Substitutions in a nanobody against a Pseudomonadota ester cyclase

The target is an ester cyclase from Pseudomonadota: MLLRKVFRIGKNVRSLMEAQVPFGNGVAMRDRLNSKTGGPTMEKPLADIYRDYIACLNGQDWENLGHFVHQAVSHNGRAFGLAGYRAMLEQDFKAIPDLQFSIDLLVCEPPTVAARLAFDCTPVGVFLGLPVNGRKIQFAENVFYTFDNGLIKGVWSIIDKASIEAQL

The starting nanobody, numbered sequentially rather than by an antibody scheme, is: EVQLVESGGGLVQPGGSLRLSCTTSTSFDNFFAMGWYRQAPGKQRELVASIFFGGSTDYADSMKGRFTISRDNARNTVFLEMNNLTTEDTAVYYCNAGRGLIGGGPEDYWGQGTQVTVSS

Structure prediction before any mutation:
Amino acid sequence: MLLRKVFRIGKNVRSLMEAQVPFGNGVAMRDRLNSKTGGPTMEKPLADIYRDYIACLNGQDWENLGHFVHQAVSHNGRAFGLAGYRAMLEQDFKAIPDLQFSIDLLVCEPPTVAARLAFDCTPVGVFLGLPVNGRKIQFAENVFYTFDNGLIKGVWSIIDKASIEAQL
Amino acid sequence: EVQLVESGGGLVQPGGSLRLSCTTSTSFDNFFAMGWYRQAPGKQRELVASIFFGGSTDYADSMKGRFTISRDNARNTVFLEMNNLTTEDTAVYYCNAGRGLIGGGPEDYWGQGTQVTVSS
């Protein structure tokens, strides 16, 4: 869990309590009714949660995957559950030992995140039906996520297969 | 091209047991999951059991304690042991394999199915 820096808006305490708008945890417009010093727990912005999730994947920190992914997660319409989602990722890193997720674009409209992920990696065999066979390739994945209480519950992704084909 | 071939179906009396097998044409390392589904006439296909990359398993609630999924990686074969069968287990049983997020896109592979009939 990454601690977010708290910054204070110069307002009196009573006004903060009556407004029911968090003033703690930064200068941000709408998210600052709370602080660590006396109010309810500050909620981390969804973009920061997503970046922590990507770090979890790149560190292959499977023991902590459940801090980011819902027990009932689905992927491209298939109900994977957390165990299936973990297994999918573990298989991906075995098939692509140098796999690294890099965020190229990130758009957050809670409870939805959209990302373009960039890859520069070396699949050891057939990848997306293509005979990559240990060639280093570059490609992108465009992905939408839905979150439920800060946990990924739905994932829809597509990989730019045509770009891979052009490199072979 | 992935091929899945089921075997082991047949006719069995209530209370009996069967073992289904599914052999794949490629290594299990190509899949994040393999599993068994079943479909009775006029009904939707339903999950029976899954075995994941790394070896963990999951079962539909109604199958827990009666059915066991396992695999033999050296033979690229997944098994379903079915015990205490009832007439409600009568269905075509299908082997399924799923590829991972990066490695395969949304590709599920299915066998042709093997009939299981539980009848006195």

All structures and outcomes here are computed predictions, plausible but untested by experiment.

The first mutant carries F53V in CDR2 and G103P in CDR3, and it is a far poorer predicted binder than the starting template. Binder F53 originally rests against target E90 and K94, while G103 only grazes target D92. The mutant cannot be placed reliably on the target. A smaller CDR2 side chain or a stiffer CDR3 could be responsible, and neither substitution is kept.

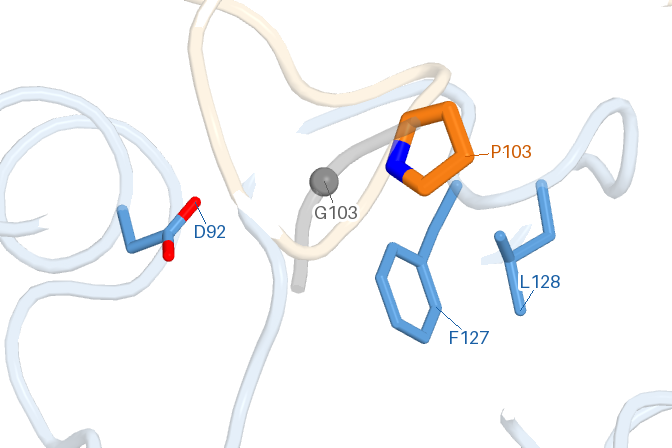
G103P is shown near target D92, F127 and L128, with the old side chain gray, the new one orange and target residues blue. These views use one predicted model apiece and draw its polar contacts as dashes; only those that persist from model to model count as bonds in the text.

With G98L and G105M, both in CDR3, predicted affinity increases. Neither glycine has a consistent partner, whereas L98 lies against target F80 and M105 against target N76. Binder G103 also gains backbone hydrogen bonds to the backbone of target I158 and I159, although I102 loses target I96. The added side chains probably fill unused space, but their contributions cannot be separated. This mutant becomes the template.

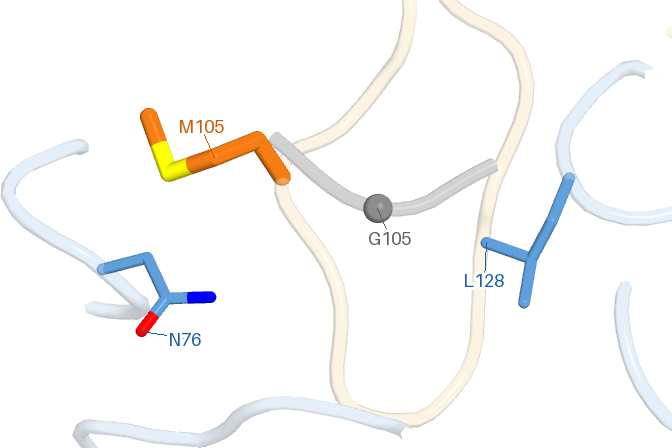
G105M is shown with target N76 and L128.

Pairing F53V with S56N in CDR2 is computed to be unfavorable. The F53 ring spans target A87, E90 and K94, but valine only brushes A87. N56 settles against target A83 and binder I102 regains target I96. However, binder D29 in CDR1 loses its hydrogen bond to target Q91 and its salt bridge to target K94, and binder F52 leaves A87. The losses along this helix seem to outweigh the gains, and the template stays.

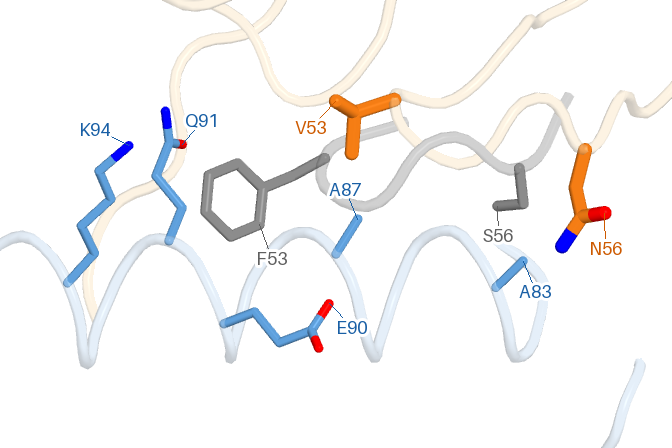
F53V and S56N are shown with target A83, A87, E90, Q91 and K94.

The mutant with F53I and G104N is far inferior by the score. I53 keeps none of the ring's helix contacts, suggesting that a branched aliphatic group lacks the necessary reach. In CDR3, N104 meets target L128 but gives up the glycine's backbone hydrogen bond to target N76. Binder I102 also loses target F139, and G103 its bond to target I159. Both substitutions are dropped.

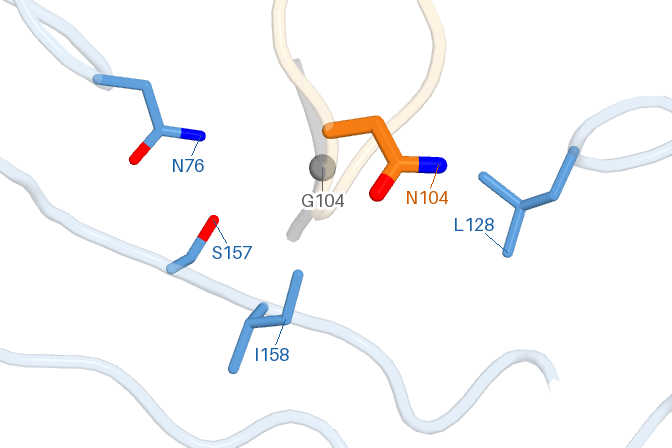
G104N is shown with target N76, L128, S157 and I158.

G100S and L101D together give a better predicted binder. Binder L101 simply leans on target L128, while D101 contacts both F127 and L128 and hydrogen bonds to the L128 backbone. A carboxylate is well suited to accepting a bond from a backbone amide, which may explain the gain. S100 trades the glycine's backbone bond to target Q91 for light contact with M88, Q91 and D92. Elsewhere, binder F53 gains target Q91, I102 loses target F139 and its bond to D92, and G103 loses its bond to target I158. Both substitutions enter the template.

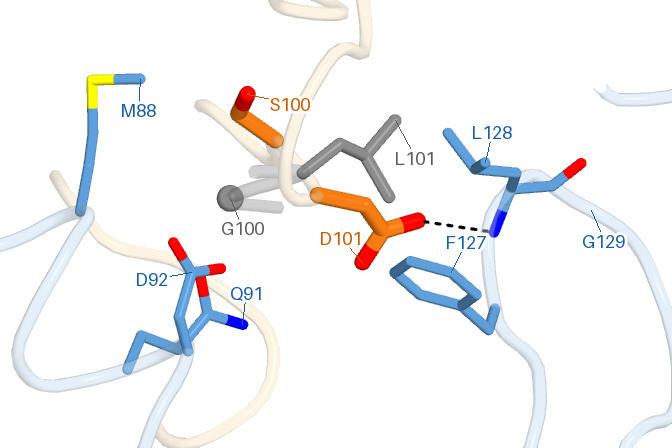
L101D and G100S are shown with target M88, Q91, D92, F127, L128 and G129.

When F53I is combined with G104F, predicted affinity decreases sharply. I53 again has no lasting contact. F104 swaps the backbone bond to target N76 for one to D92 and sits among target I96, L99, F119, F127 and I159. The nanobody shifts, binder D29 loses both its polar links to the helix, and D101 leaves target F127. Burying a new ring apparently does not repay these losses, so the template is unchanged.

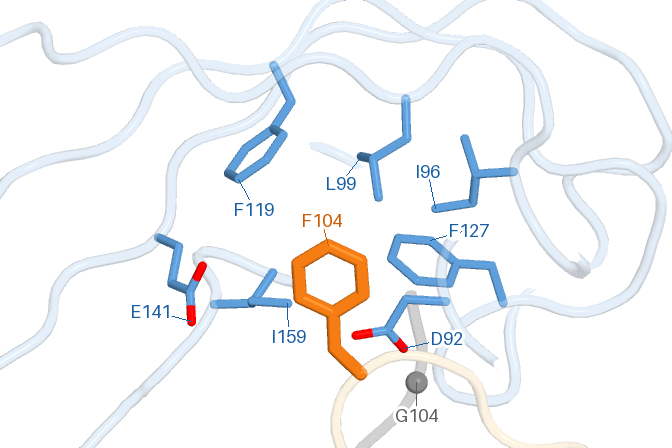
G104F is shown with target D92, I96, L99, F119, F127, E141 and I159, with the old binder laid onto the new pose.

D101R alone is computed to be strongly unfavorable and is not kept. Arginine only skims target D92 and L128, losing the aspartate's close fit against F127 and L128 and its hydrogen bond. A new contact between binder L98 and target R78 does not compensate. This isolates position 101 as important, probably because a long cationic hydrogen bond donor cannot replace a short acceptor.

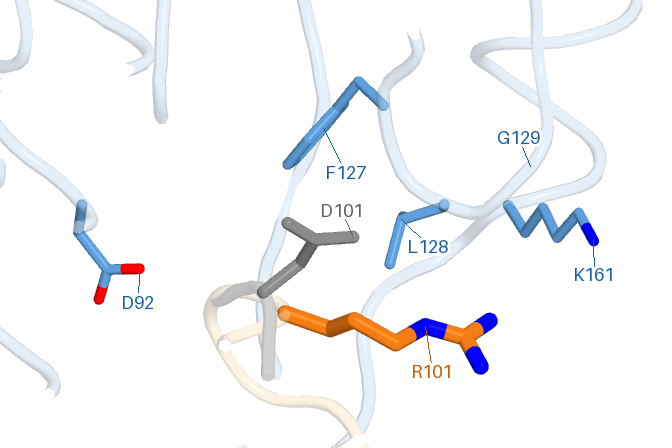
D101R is shown with target D92, F127, L128, G129 and K161.

L98W with D101I makes a much poorer predicted binder. W98 keeps target F80 and adds R78, while I101 retains target L128 but loses F127 and the hydrogen bond. The nanobody moves, bringing I102 against target I96 and letting G103 bond to target S157. The missing carboxylate is a plausible cause, although the bulky tryptophan may contribute. The template keeps L98 and D101.

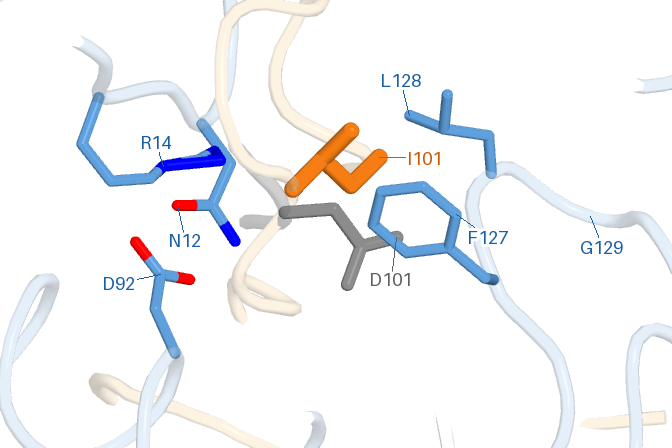
D101I is shown with target N12, R14, D92, F127, L128 and G129.

The single CDR2 substitution F52L is far inferior by the score. Leucine touches the same target residues as phenylalanine, A83, G84 and A87, so the contacts do not explain the result. The binding position does shift, and a flat ring may seat better on this patch of small helix residues. F52 is retained.

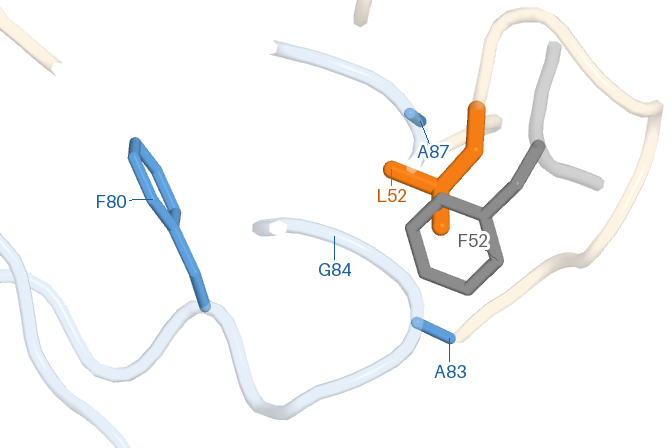
F52L is shown with target F80, A83, G84 and A87.

For G103P with P106E, predicted affinity decreases greatly. Binder G103 lightly touches target N76, L128, E141 and S157 through I159, of which proline keeps only L128 and I159. Binder P106 rests on target R78 and F80, whereas glutamate merely grazes H75 and N76. In the displaced complex, binder F52 gains target F80 and L98 gains R78, but binder D29 loses its links to target Q91 and K94, and F53 loses E90. Moving a proline within the loop probably reshapes it, and both substitutions are discarded.

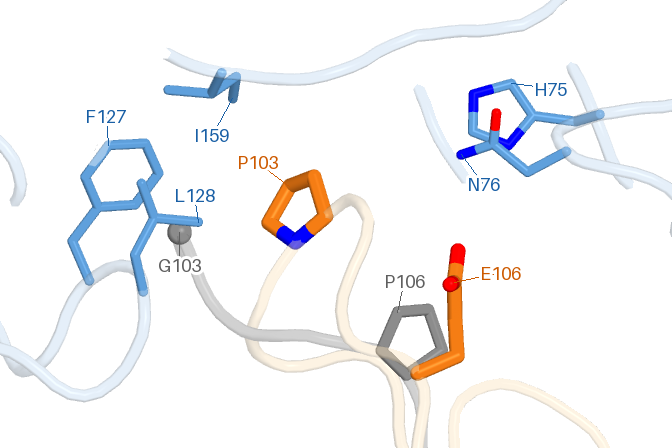
G103P and P106E are shown with target H75, N76, F127, L128 and I159, with the old binder laid onto the new pose.

F52I plus L98W is computed to be highly unfavorable. In the template, F52 covers target A83, G84 and A87, and L98 meets target F80. The mutant has no dependable modelled placement, so there are no new contacts to interpret and neither substitution can be singled out. The template stands.

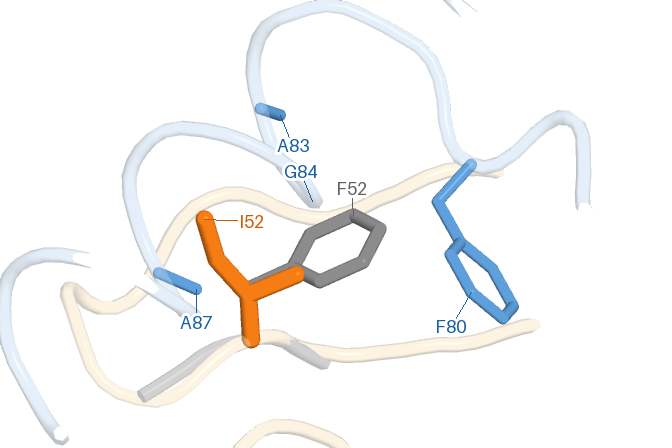
F52I is shown with target F80, A83, G84 and A87, with the mutant laid onto the earlier design's pose.

G104S on its own is superior by the score. Serine loses the glycine's backbone bond to target N76 and makes only glancing contact with target H75, N76, L128 and S157. Its neighbors gain more: binder G103 now bonds to N76, and I102 recovers both its backbone bond to target D92 and its contact with target I96. The benefit therefore appears indirect, perhaps through a better loop conformation. S104 joins the template.

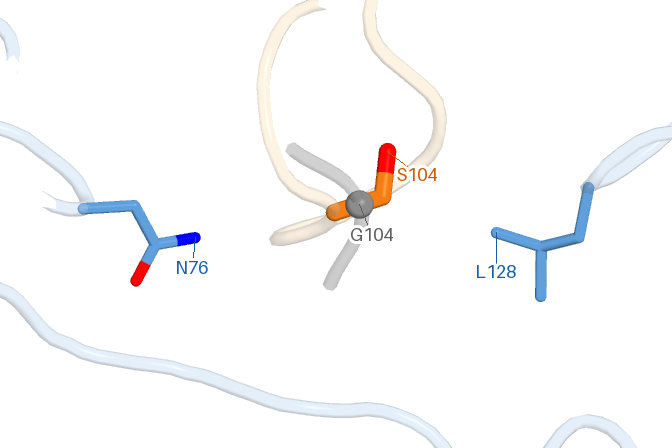
G104S is shown with target N76 and L128.

Introducing L98F and G103A yields a far poorer predicted binder. The template's L98 contacts target F80, and its G103 backbone bonds to target N76 and S157, but the mutant finds no well-defined position. Even a methyl group may crowd position 103, though the larger ring at 98 could equally be the cause. Neither is carried forward.

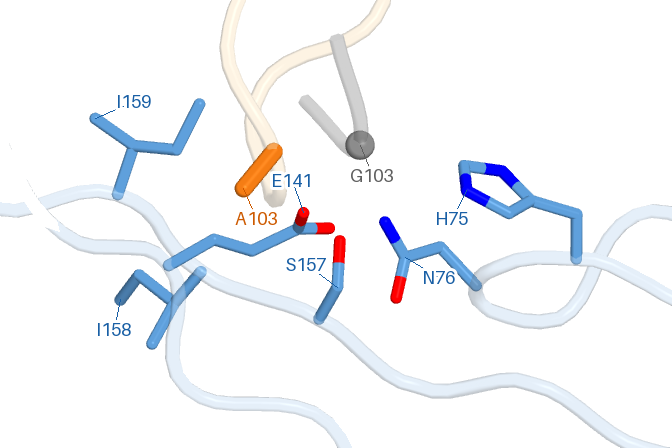
G103A is shown with target H75, N76, E141, S157, I158 and I159, with the mutant laid onto the earlier design's pose.

With I102L and S104E, predicted affinity increases. L102 keeps the backbone bond to target D92 and stays in the hydrophobic pocket of target L99, F127, F139 and I159, exchanging I96 and F119 for target F101. E104 reaches much further than serine, lying along target L128, I158 and I159 and hydrogen bonding to S157 and the I158 backbone. These bonds may offset the like charge of nearby target E141. Binder G103 bonds to target H75 instead of S157, M105 moves from target N76 to L128, and P106 loses target F80. The pair enters the template and shares the credit.

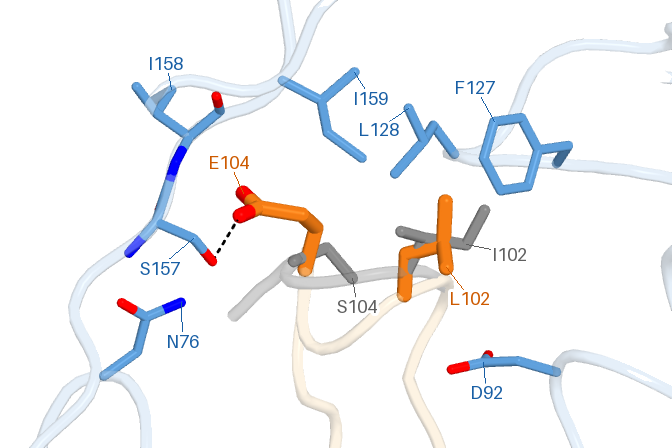
I102L and S104E are shown with target N76, D92, F127, L128, S157, I158 and I159.

L102V alone is far inferior by the score. Of the leucine's pocket contacts, valine keeps only target F127. The backbone bond to target D92 disappears, and the nanobody binds in a different modelled arrangement. Since both isoleucine and leucine reach into this pocket, valine is probably too short to anchor the loop. L102 stays.

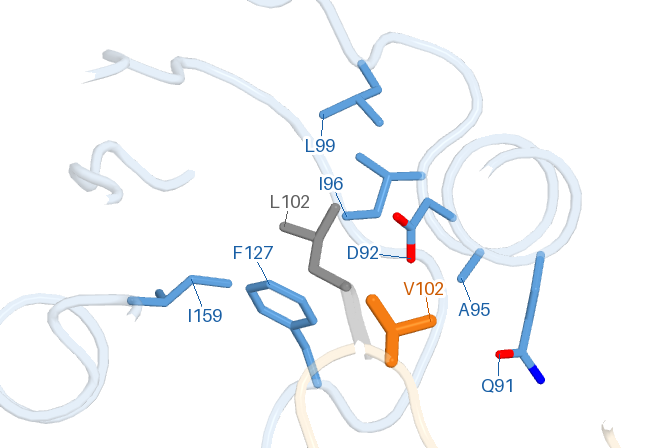
L102V is shown with target Q91, D92, A95, I96, L99, F127 and I159.

The combination of D101A and E104P is computed to be very unfavorable. A101 leaves target F127 and L128 for faint contact with H75, M88 and D92, and P104 holds only target L128. The hydrogen bonds of both acidic residues vanish. As the nanobody shifts, binder L98 gains target R78 and S100 bonds to D92, but F53 loses target Q91, L102 loses target F139, and G103 loses its bond to H75. Lost acceptors and a constrained backbone may both matter, and the template is retained.

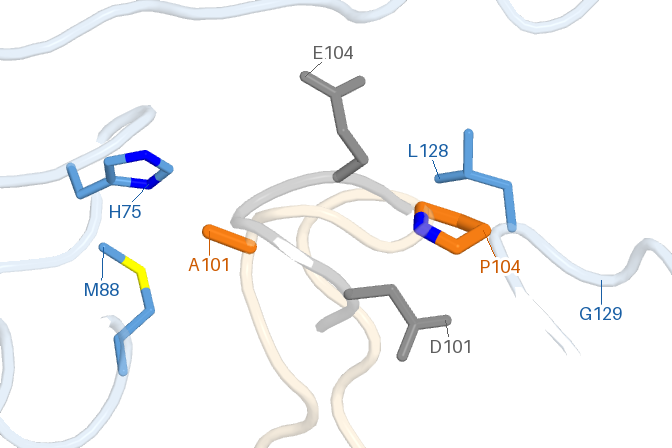
E104P and D101A are shown with target H75, M88, L128 and G129, with the old binder laid onto the new pose.

The best design carries G98L, G100S, L101D, I102L, G104E and G105M. It is a far better predicted binder than the start, and its interface is modelled with confidence. Its sequence is: EVQLVESGGGLVQPGGSLRLSCTTSTSFDNFFAMGWYRQAPGKQRELVASIFFGGSTDYADSMKGRFTISRDNARNTVFLEMNNLTTEDTAVYYCNALRSDLGEMPEDYWGQGTQVTVSS

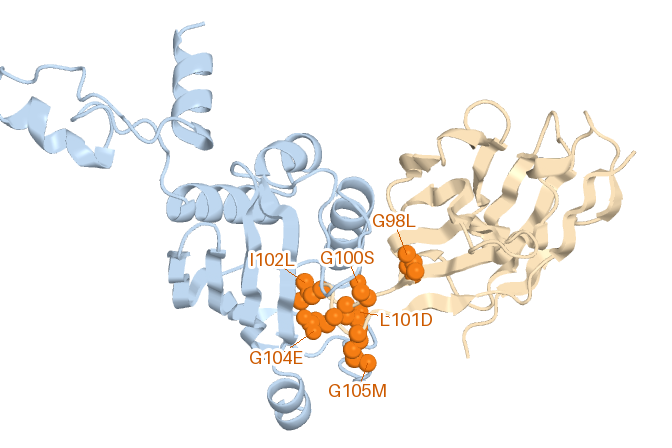
The whole final complex is shown with the target pale blue, the binder pale orange and the side chains that differ from the start as orange spheres.

The predictions favor a binder that covers the target's helix from A83 to K94 with aromatic rings and anchors CDR3 in the adjoining hydrophobic pocket. On the helix side, binder F52 lies over target A83, G84 and A87, and F53 extends to E90, Q91 and K94. Binder F32 on target F80, A87 and M88, the D29 backbone bond to target Q91, and the D108 salt bridge to target R78 also appear in the final interface, although no mutant tests them.

In CDR3, the predictions favor a hydrophobic residue the size of leucine at 102, flanked by hydrogen bond acceptors: aspartate at 101 for the backbone of target L128, and glutamate at 104 for target S157 and I158. Glycine at 103 lets the binder's own backbone form hydrogen bonds, while leucine at 98 and methionine at 105 add nonpolar contact with target F80 and L128.

The clearest things to avoid, each computed to be costly alone, are leucine at 52, arginine at 101 and valine at 102. Aliphatic replacements for F53, aromatic residues at 98, alanine or proline at 103, and asparagine, phenylalanine or proline at 104 also occur only in poorer predicted binders, but always alongside a second substitution. Extra contacts are no guarantee of higher predicted affinity, since every mutant that displaces the nanobody fares much worse, even when it gains new ones.